A minibinder against a bacterial WYL domain containing protein

The target is a bacterial WYL domain containing protein, possibly a single domain of it.

Target sequence: MIPKTREEAIQRLSANLCEVVFRKKTTGDVRQMECTLDPQHMPIGTFQSLGNLDRYELQSDIVPVWDTGKSAWRSFDIKTVLNFDVISE

Starting design, a 90-residue minibinder: HFDAKRIDDLLKNAGYNSSIPMQAVLLGVSYVAEDPKNYEEVLKTMRRAVRKGYPAAKEALKAFKGMFPDQLGISDEELAELNAADEKLQ

Here is the predicted structure of the unmutated complex.
Amino acid sequence: MIPKTREEAIQRLSANLCEVVFRKKTTGDVRQMECTLDPQHMPIGTFQSLGNLDRYELQSDIVPVWDTGKSAWRSFDIKTVLNFDVISE
Amino acid sequence: HFDAKRIDDLLKNAGYNSSIPMQAVLLGVSYVAEDPKNYEEVLKTMRRAVRKGYPAAKEALKAFKGMFPDQLGISDEELAELNAADEKLQ
Repeated sequence: MIPKTREEAIQRLSANLCEVVFRKKTTGDVRQMECTLDPQHMPIGTFQSLGNLDRYELQSDIVPVWDTGKSAWRSFDIKTVLNFDVISE
Repeated sequence: HFDAKRIDDLLKNAGYNSSIPMQAVLLGVSYVAEDPKNYEEVLKTMRRAVRKGYPAAKEALKAFKGMFPDQLGISDEELAELNAADEKLQ
């Protein structure tokens, strides 16, 4: 089920490893990304805590994530999401 | 509007709270959302923070660059080039 808000997406990502499929805004290409905000799904030493992310930007649709496939921080726009699945709790 | 001092202050104080580096990243995101030209100014500010030796600045810079490839038309190859150039800031 696709989260309707940035906050809902962050809540799911903070507790889970997820698969997000989204449309790249600049090219229209569809991207599939395995990603998380849960430290248990990140390598040790990558980042210890994000804190409370829902306080930082009220006007941004951008969701920050750790891309587990690329081992890097990435983001997606919540409005471009085509599919959103929990892979691992 | 863009204020480099706010980003610098967050990065300067990041050794006290593990969430502070992402606060600086997300403040940078908000500036780019207001005006895409701020992307370069946030990069400059974070690069200066790395050169000043702020402990979280390298991670914040790397994370910030990853936030915008799809929004600013930066390819994976261009992002890798930016990251390679920044590895020398140590």

All structures and binding outcomes here are computed rather than measured.

The starting design meets the target mainly through helices 2 and 4. On helix 2, Met22 lies against target Phe47, Leu50 and Trp73, Gln23 against target Tyr56, and Leu26 against target Leu53, Tyr56 and Pro64. On helix 4, Ala63 and Met67 rest on target Trp73. Met67 also touches target Pro64 and hydrogen-bonds through its backbone to target Ser75. Binder Asp70 forms salt bridges with target Lys24 and Arg31, and Asp76, on helix 5, with target Arg31 and Lys70. This design is the first running best, and each mutant is made from, and compared with, the running best of the moment.

1. Ala63Trp makes predicted affinity fall sharply. The small alanine sits against target Trp73, whereas the mutant cannot be placed reliably on the target. There is probably no room for an indole ring here.

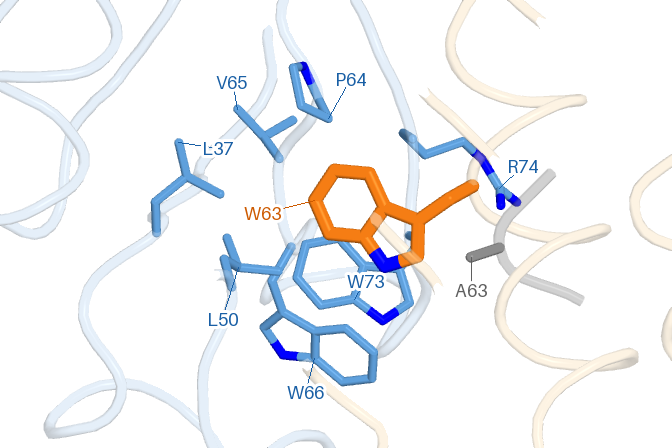
Ala63Trp, laid onto the earlier design's pose near target Leu50, Pro64 and Trp73, with the old side chain gray, the new one orange and target residues blue. Here and below, any dashes link polar atoms that lie close in one sampled model; some don't hold up in repeat predictions, and the text doesn't count them.

2. With Pro69Asn and Asp70Ser, predicted affinity is about unchanged. On helix 4, Asn69 gains a backbone hydrogen bond to target Lys24. Ser70 gives up the aspartate's salt bridges and its bonds to target Thr26, but hydrogen-bonds to the backbone of target Ser75. These polar gains and losses may cancel.

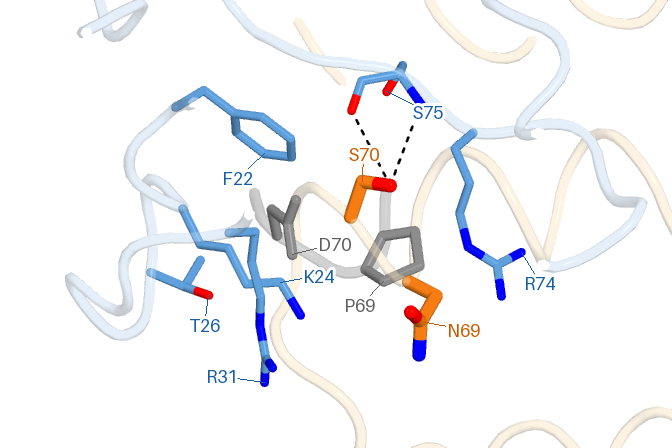
Pro69Asn and Asp70Ser, with target Lys24, Thr26, Arg31 and Ser75.

3. Predicted affinity falls with Met22Phe. The ring keeps the methionine's partners and adds target Pro64, but binder Leu26 loses target Tyr56. In these surroundings, the stiffer side chain may disturb neighboring packing.

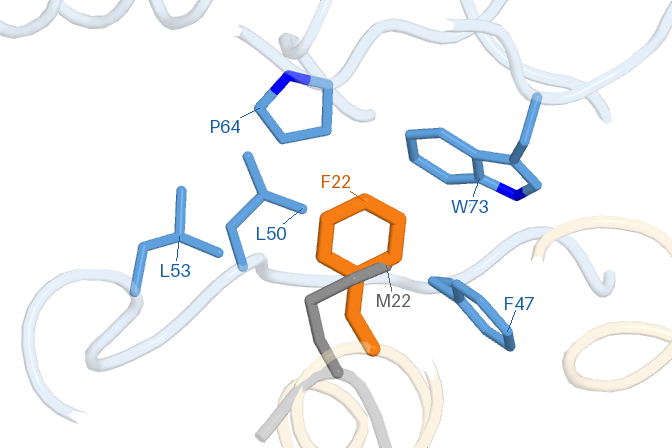
Met22Phe, with target Phe47, Leu50, Pro64 and Trp73.

4. Glu59Leu and Pro69Ile together raise predicted affinity, and this mutant becomes the running best. Where the glutamate only grazed target Phe47, leucine offers the ring a nonpolar surface. Ile69 lies along target Arg74, replacing proline's faint contact with target Thr26. Binder Asp76 gains a salt bridge to target Arg74, while binder Leu26 loses target Tyr56. This comparison cannot divide the credit between the mutations.

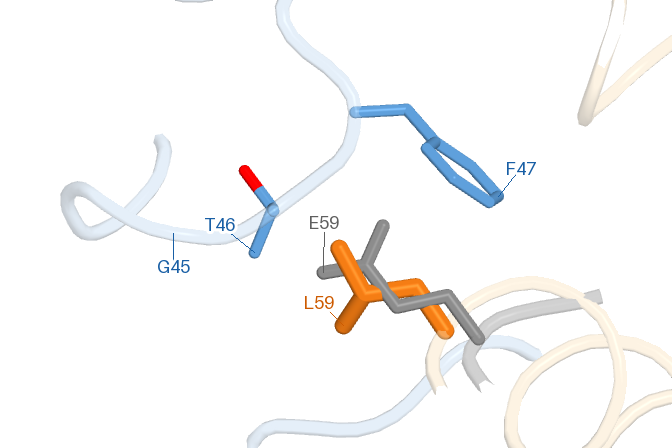
Glu59Leu, with target Gly45, Thr46 and Phe47.

5. Gly66Trp brings a large fall in predicted affinity. The glycine, on helix 4, just brushes target Trp73 and Arg74, and no dependable binding mode emerges with tryptophan. The helix probably passes too close to this target strand to admit the side chain.

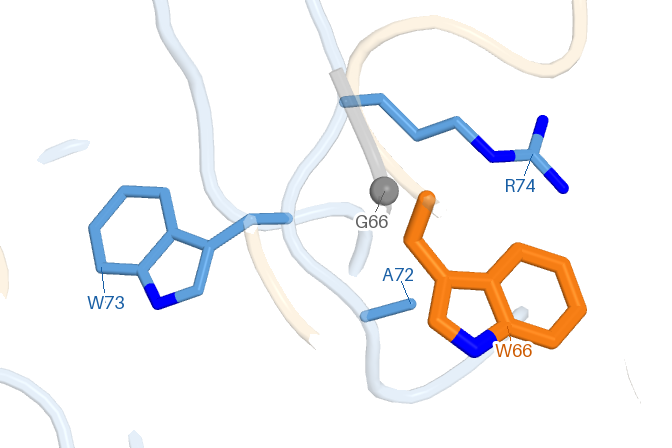
Gly66Trp, with target Ala72, Trp73 and Arg74.

6. For Met67Glu, predicted affinity falls steeply. Methionine nestles against target Pro64, Trp73 and Ser75, but the mutant's position on the target is uncertain. Burying a carboxylate on this largely nonpolar surface is likely to be costly.

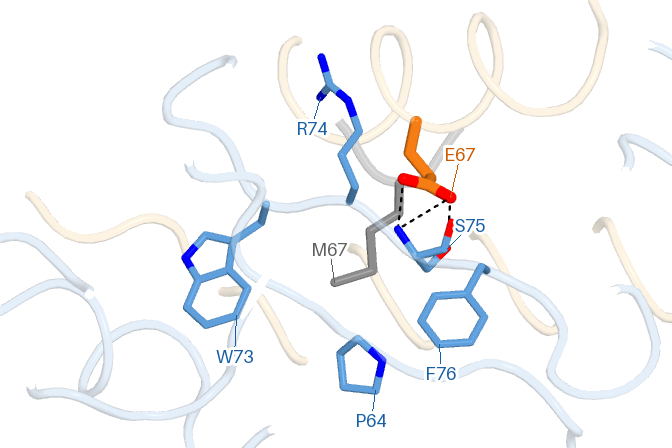
Met67Glu, with target Pro64, Trp73 and Ser75.

7. Ser30Pro leaves predicted affinity much as it was. On helix 2, proline makes weaker contact with target Leu58 than serine does. Elsewhere, binder Met67 and Gln71 gain hydrogen bonds to target Ser75, and binder Asp70 loses one to target Thr26, with no evident net benefit.

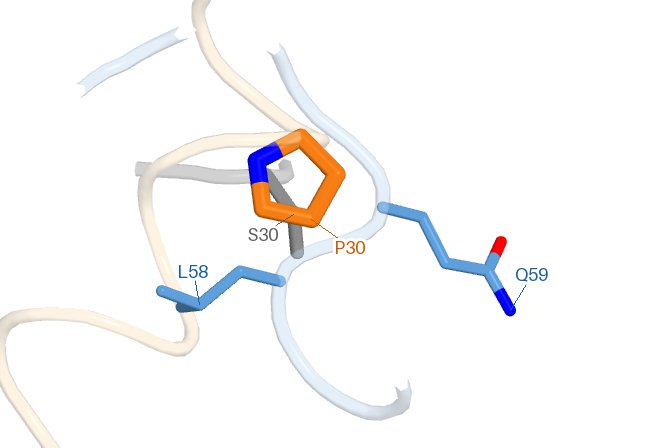
Ser30Pro, with target Leu58 and Gln59.

8. Met67Phe lowers predicted affinity greatly. No well-defined complex is predicted, although phenylalanine is nonpolar like methionine. The space beside target Pro64 and Trp73 seems to select for shape too, and a broad, rigid ring may not fit.

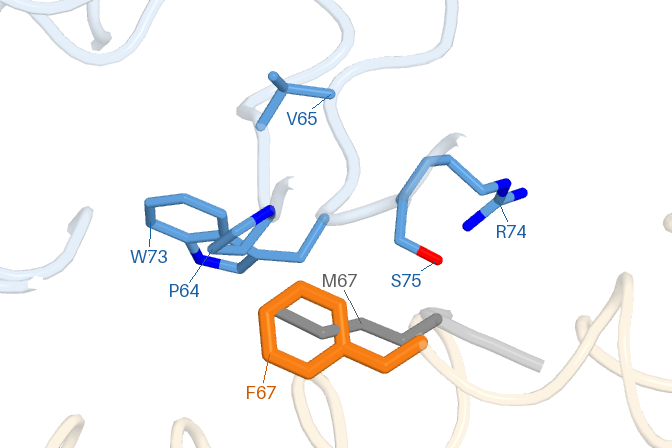
Met67Phe, with target Pro64, Trp73 and Ser75.

9. Pro21Asn with Glu34Arg produces no real change in predicted affinity. On helix 2, asparagine touches target Phe47 as proline does, and residue 34 has no lasting target contact with either charge. Both positions appear tolerant.

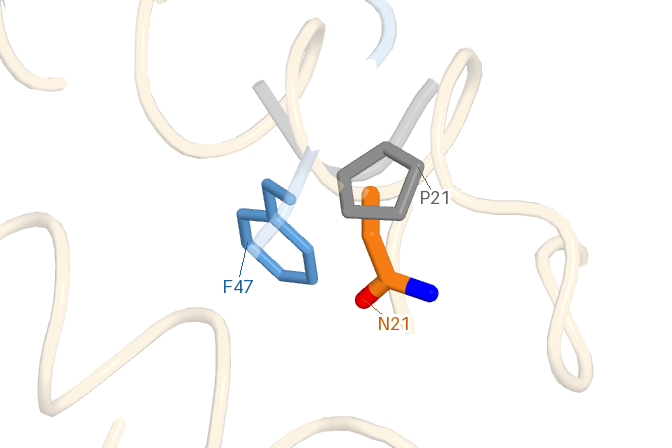
Pro21Asn, with target Phe47.

10. When Tyr16Glu is combined with Gln71Glu, predicted affinity falls. Loop residue 16 stays clear of the target. Gln71 rests on target Thr26, while the glutamate only skims target Lys25, Thr26 and Ile62. Binder Pro21 and Leu59 also lose target Phe47. Looser packing may contribute, but neither mutation can be singled out.

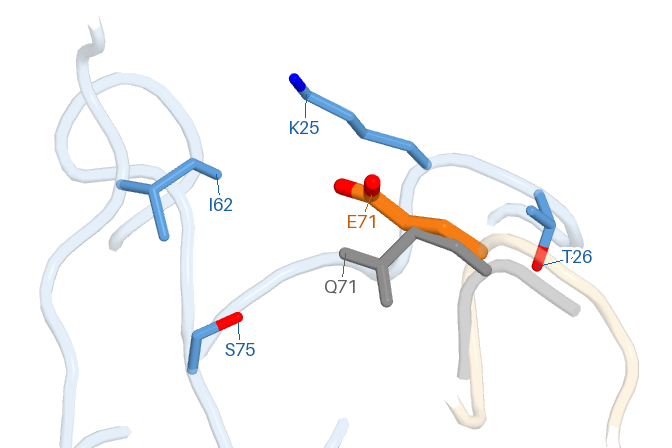
Gln71Glu, with target Lys25, Thr26 and Ile62.

11. Ser19Asp and Gln23Glu hold predicted affinity roughly level. On helix 2, Asp19 meets target Gln48, replacing serine's light contact with target Ser49, Leu50 and Gly51. Glu23 keeps target Tyr56, so this edge seems to accept negative charge. Binder Pro21 and Leu59 again lose target Phe47, so that loss alone hardly explains the previous fall.

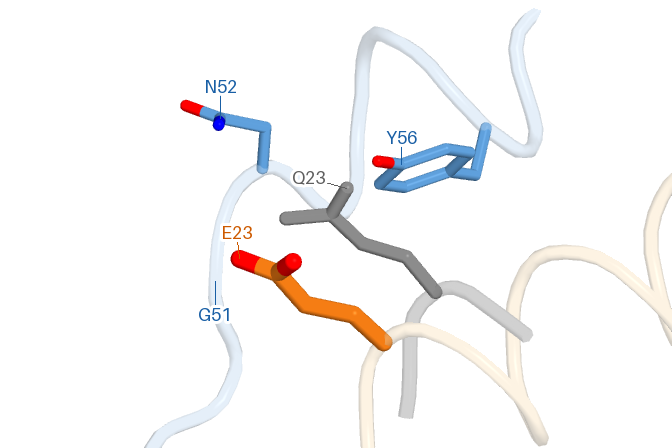
Gln23Glu, with target Gly51, Asn52 and Tyr56.

12. Leu26Arg causes predicted affinity to fall a long way. Leucine sits against target Leu53 and Pro64, and the mutant finds no convincing placement. A long, charged side chain probably suits this hydrophobic patch poorly.

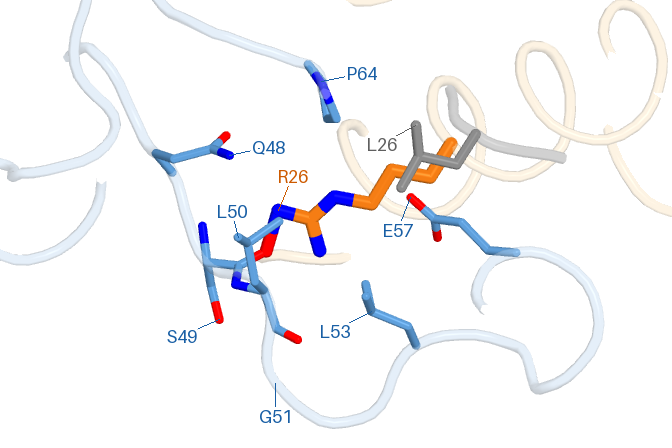
Leu26Arg, with target Leu50, Leu53 and Pro64.

13. Met67Ile makes predicted affinity rise sharply, and the mutation joins the running best. Isoleucine keeps target Pro64 and Ser75, including the backbone hydrogen bond, but gives up target Trp73. Binder Ala33 now reaches target Ser60. The contacts alone do not explain so large a gain, though a shorter, branched side chain may let the helices seat better.

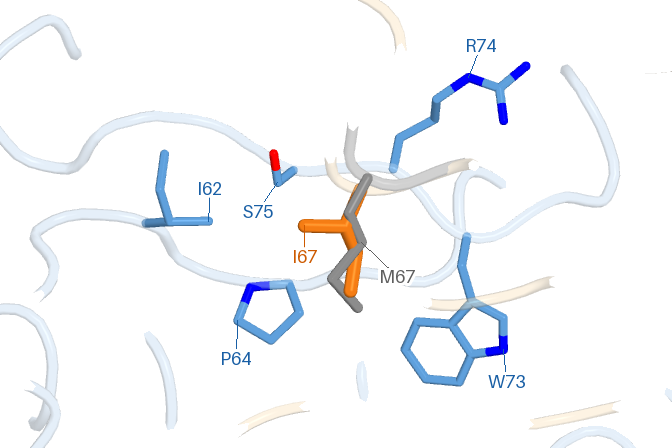
Met67Ile, with target Ile62, Pro64, Trp73 and Ser75.

14. Leu59Glu, which restores the original residue, leaves predicted affinity about the same, so Leu59 stays. The glutamate loses the leucine's contact with target Phe47, which thus seems dispensable here. This hints that Ile69 mattered more in mutant 4, although residue 67 has changed since.

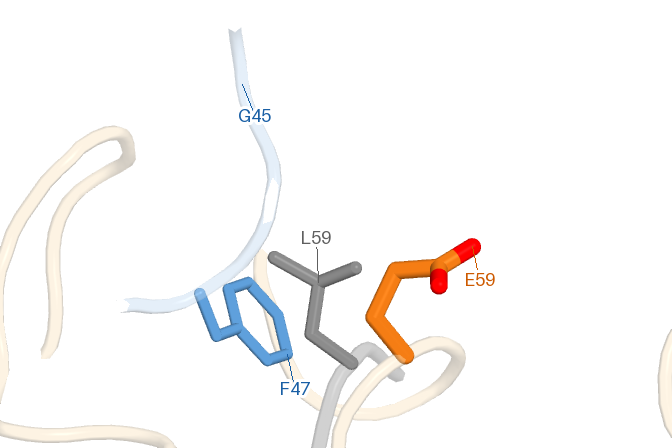
Leu59Glu, with target Gly45 and Phe47.

15. Under Ile67Tyr and Leu79Asp, predicted affinity falls heavily. Ile67 lies against target Pro64 and Ser75, while Leu79, on helix 5, only brushes target Arg74. The mutant has no trustworthy bound arrangement. The result with Met67Phe makes the aromatic ring a likely cause, but the aspartate may contribute.

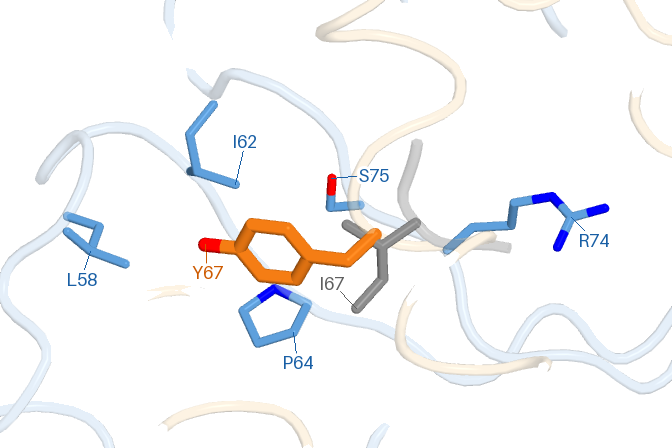
Ile67Tyr, with target Ile62, Pro64 and Ser75.

16. Met22Phe, made on the present running best, raises predicted affinity and is carried forward. The ring keeps target Phe47, Leu50 and Trp73 and adds target Leu53, rather than Pro64 as in mutant 3. Binder Ala63 gains target Phe47, while Ile67 loses its packing against target Ser75. The same mutation lowered predicted affinity before residues 59, 67 and 69 changed. Perhaps the shorter Ile67, having withdrawn from target Trp73, leaves the ring room to settle.

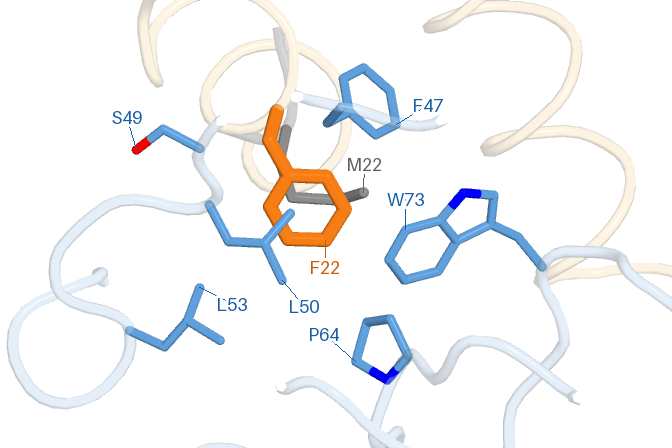
Met22Phe, with target Phe47, Leu50, Leu53 and Trp73.

17. With Gly66Ser, predicted affinity falls steeply. Unlike glycine, serine presses against target Trp73 and hydrogen-bonds to its backbone and to target Arg74. However, binder Pro21 and Leu59 lose target Phe47, and binder Ala33 loses target Ser60. Taken with Gly66Trp, this suggests that even a small side chain shifts the binder at a cost the new bonds cannot repay.

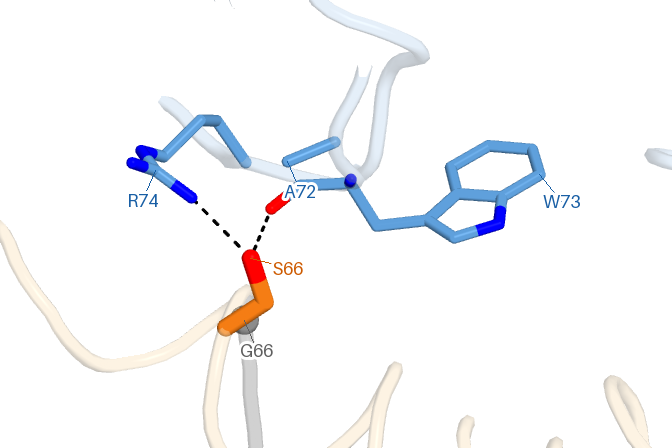
Gly66Ser, with target Ala72, Trp73 and Arg74.

The best design overall is mutant 16, which carries Met22Phe, Glu59Leu, Met67Ile and Pro69Ile. Its predicted affinity is far above that of the starting design, and its interface is modelled with confidence.

Final design: HFDAKRIDDLLKNAGYNSSIPFQAVLLGVSYVAEDPKNYEEVLKTMRRAVRKGYPAAKLALKAFKGIFIDQLGISDEELAELNAADEKLQ

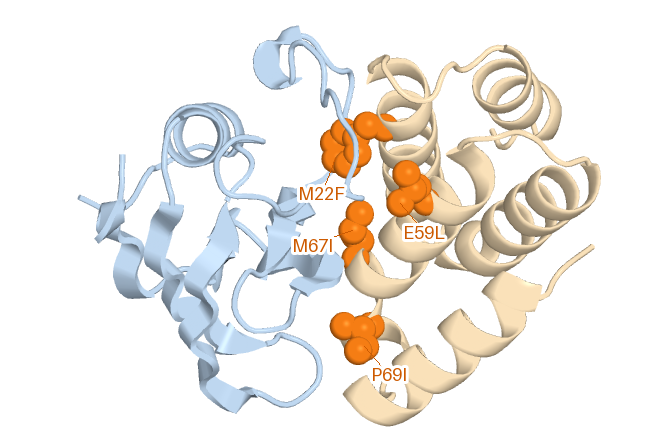
The final complex, with the target pale blue, the binder pale orange and the side chains that differ from the start as orange spheres.

The predictions favor a binder that fits closely over the nonpolar surface of target Phe47, Leu50, Leu53, Pro64 and Trp73. They prefer a compact, branched aliphatic residue, isoleucine, at binder position 67, and leucine rather than arginine at 26. Phenylalanine at 22 is favored only alongside the other retained mutations. Where helix 4 passes target Trp73, small residues do best: alanine at 63 and glycine at 66.

Around this core, the favored design places Ile69 along target Arg74 and Leu59 on target Phe47, though the leucine appears optional. Binder Asp70 pairs with target Lys24, and Asp76 with target Lys70 and Arg74, but Asp70 appears replaceable, and binder positions 19, 21, 23, 30 and 34 tolerate the changes tried. The predictions argue against charge at 26 or 67, aromatic bulk at 63 or 67, and adding a side chain at 66, even one that makes hydrogen bonds.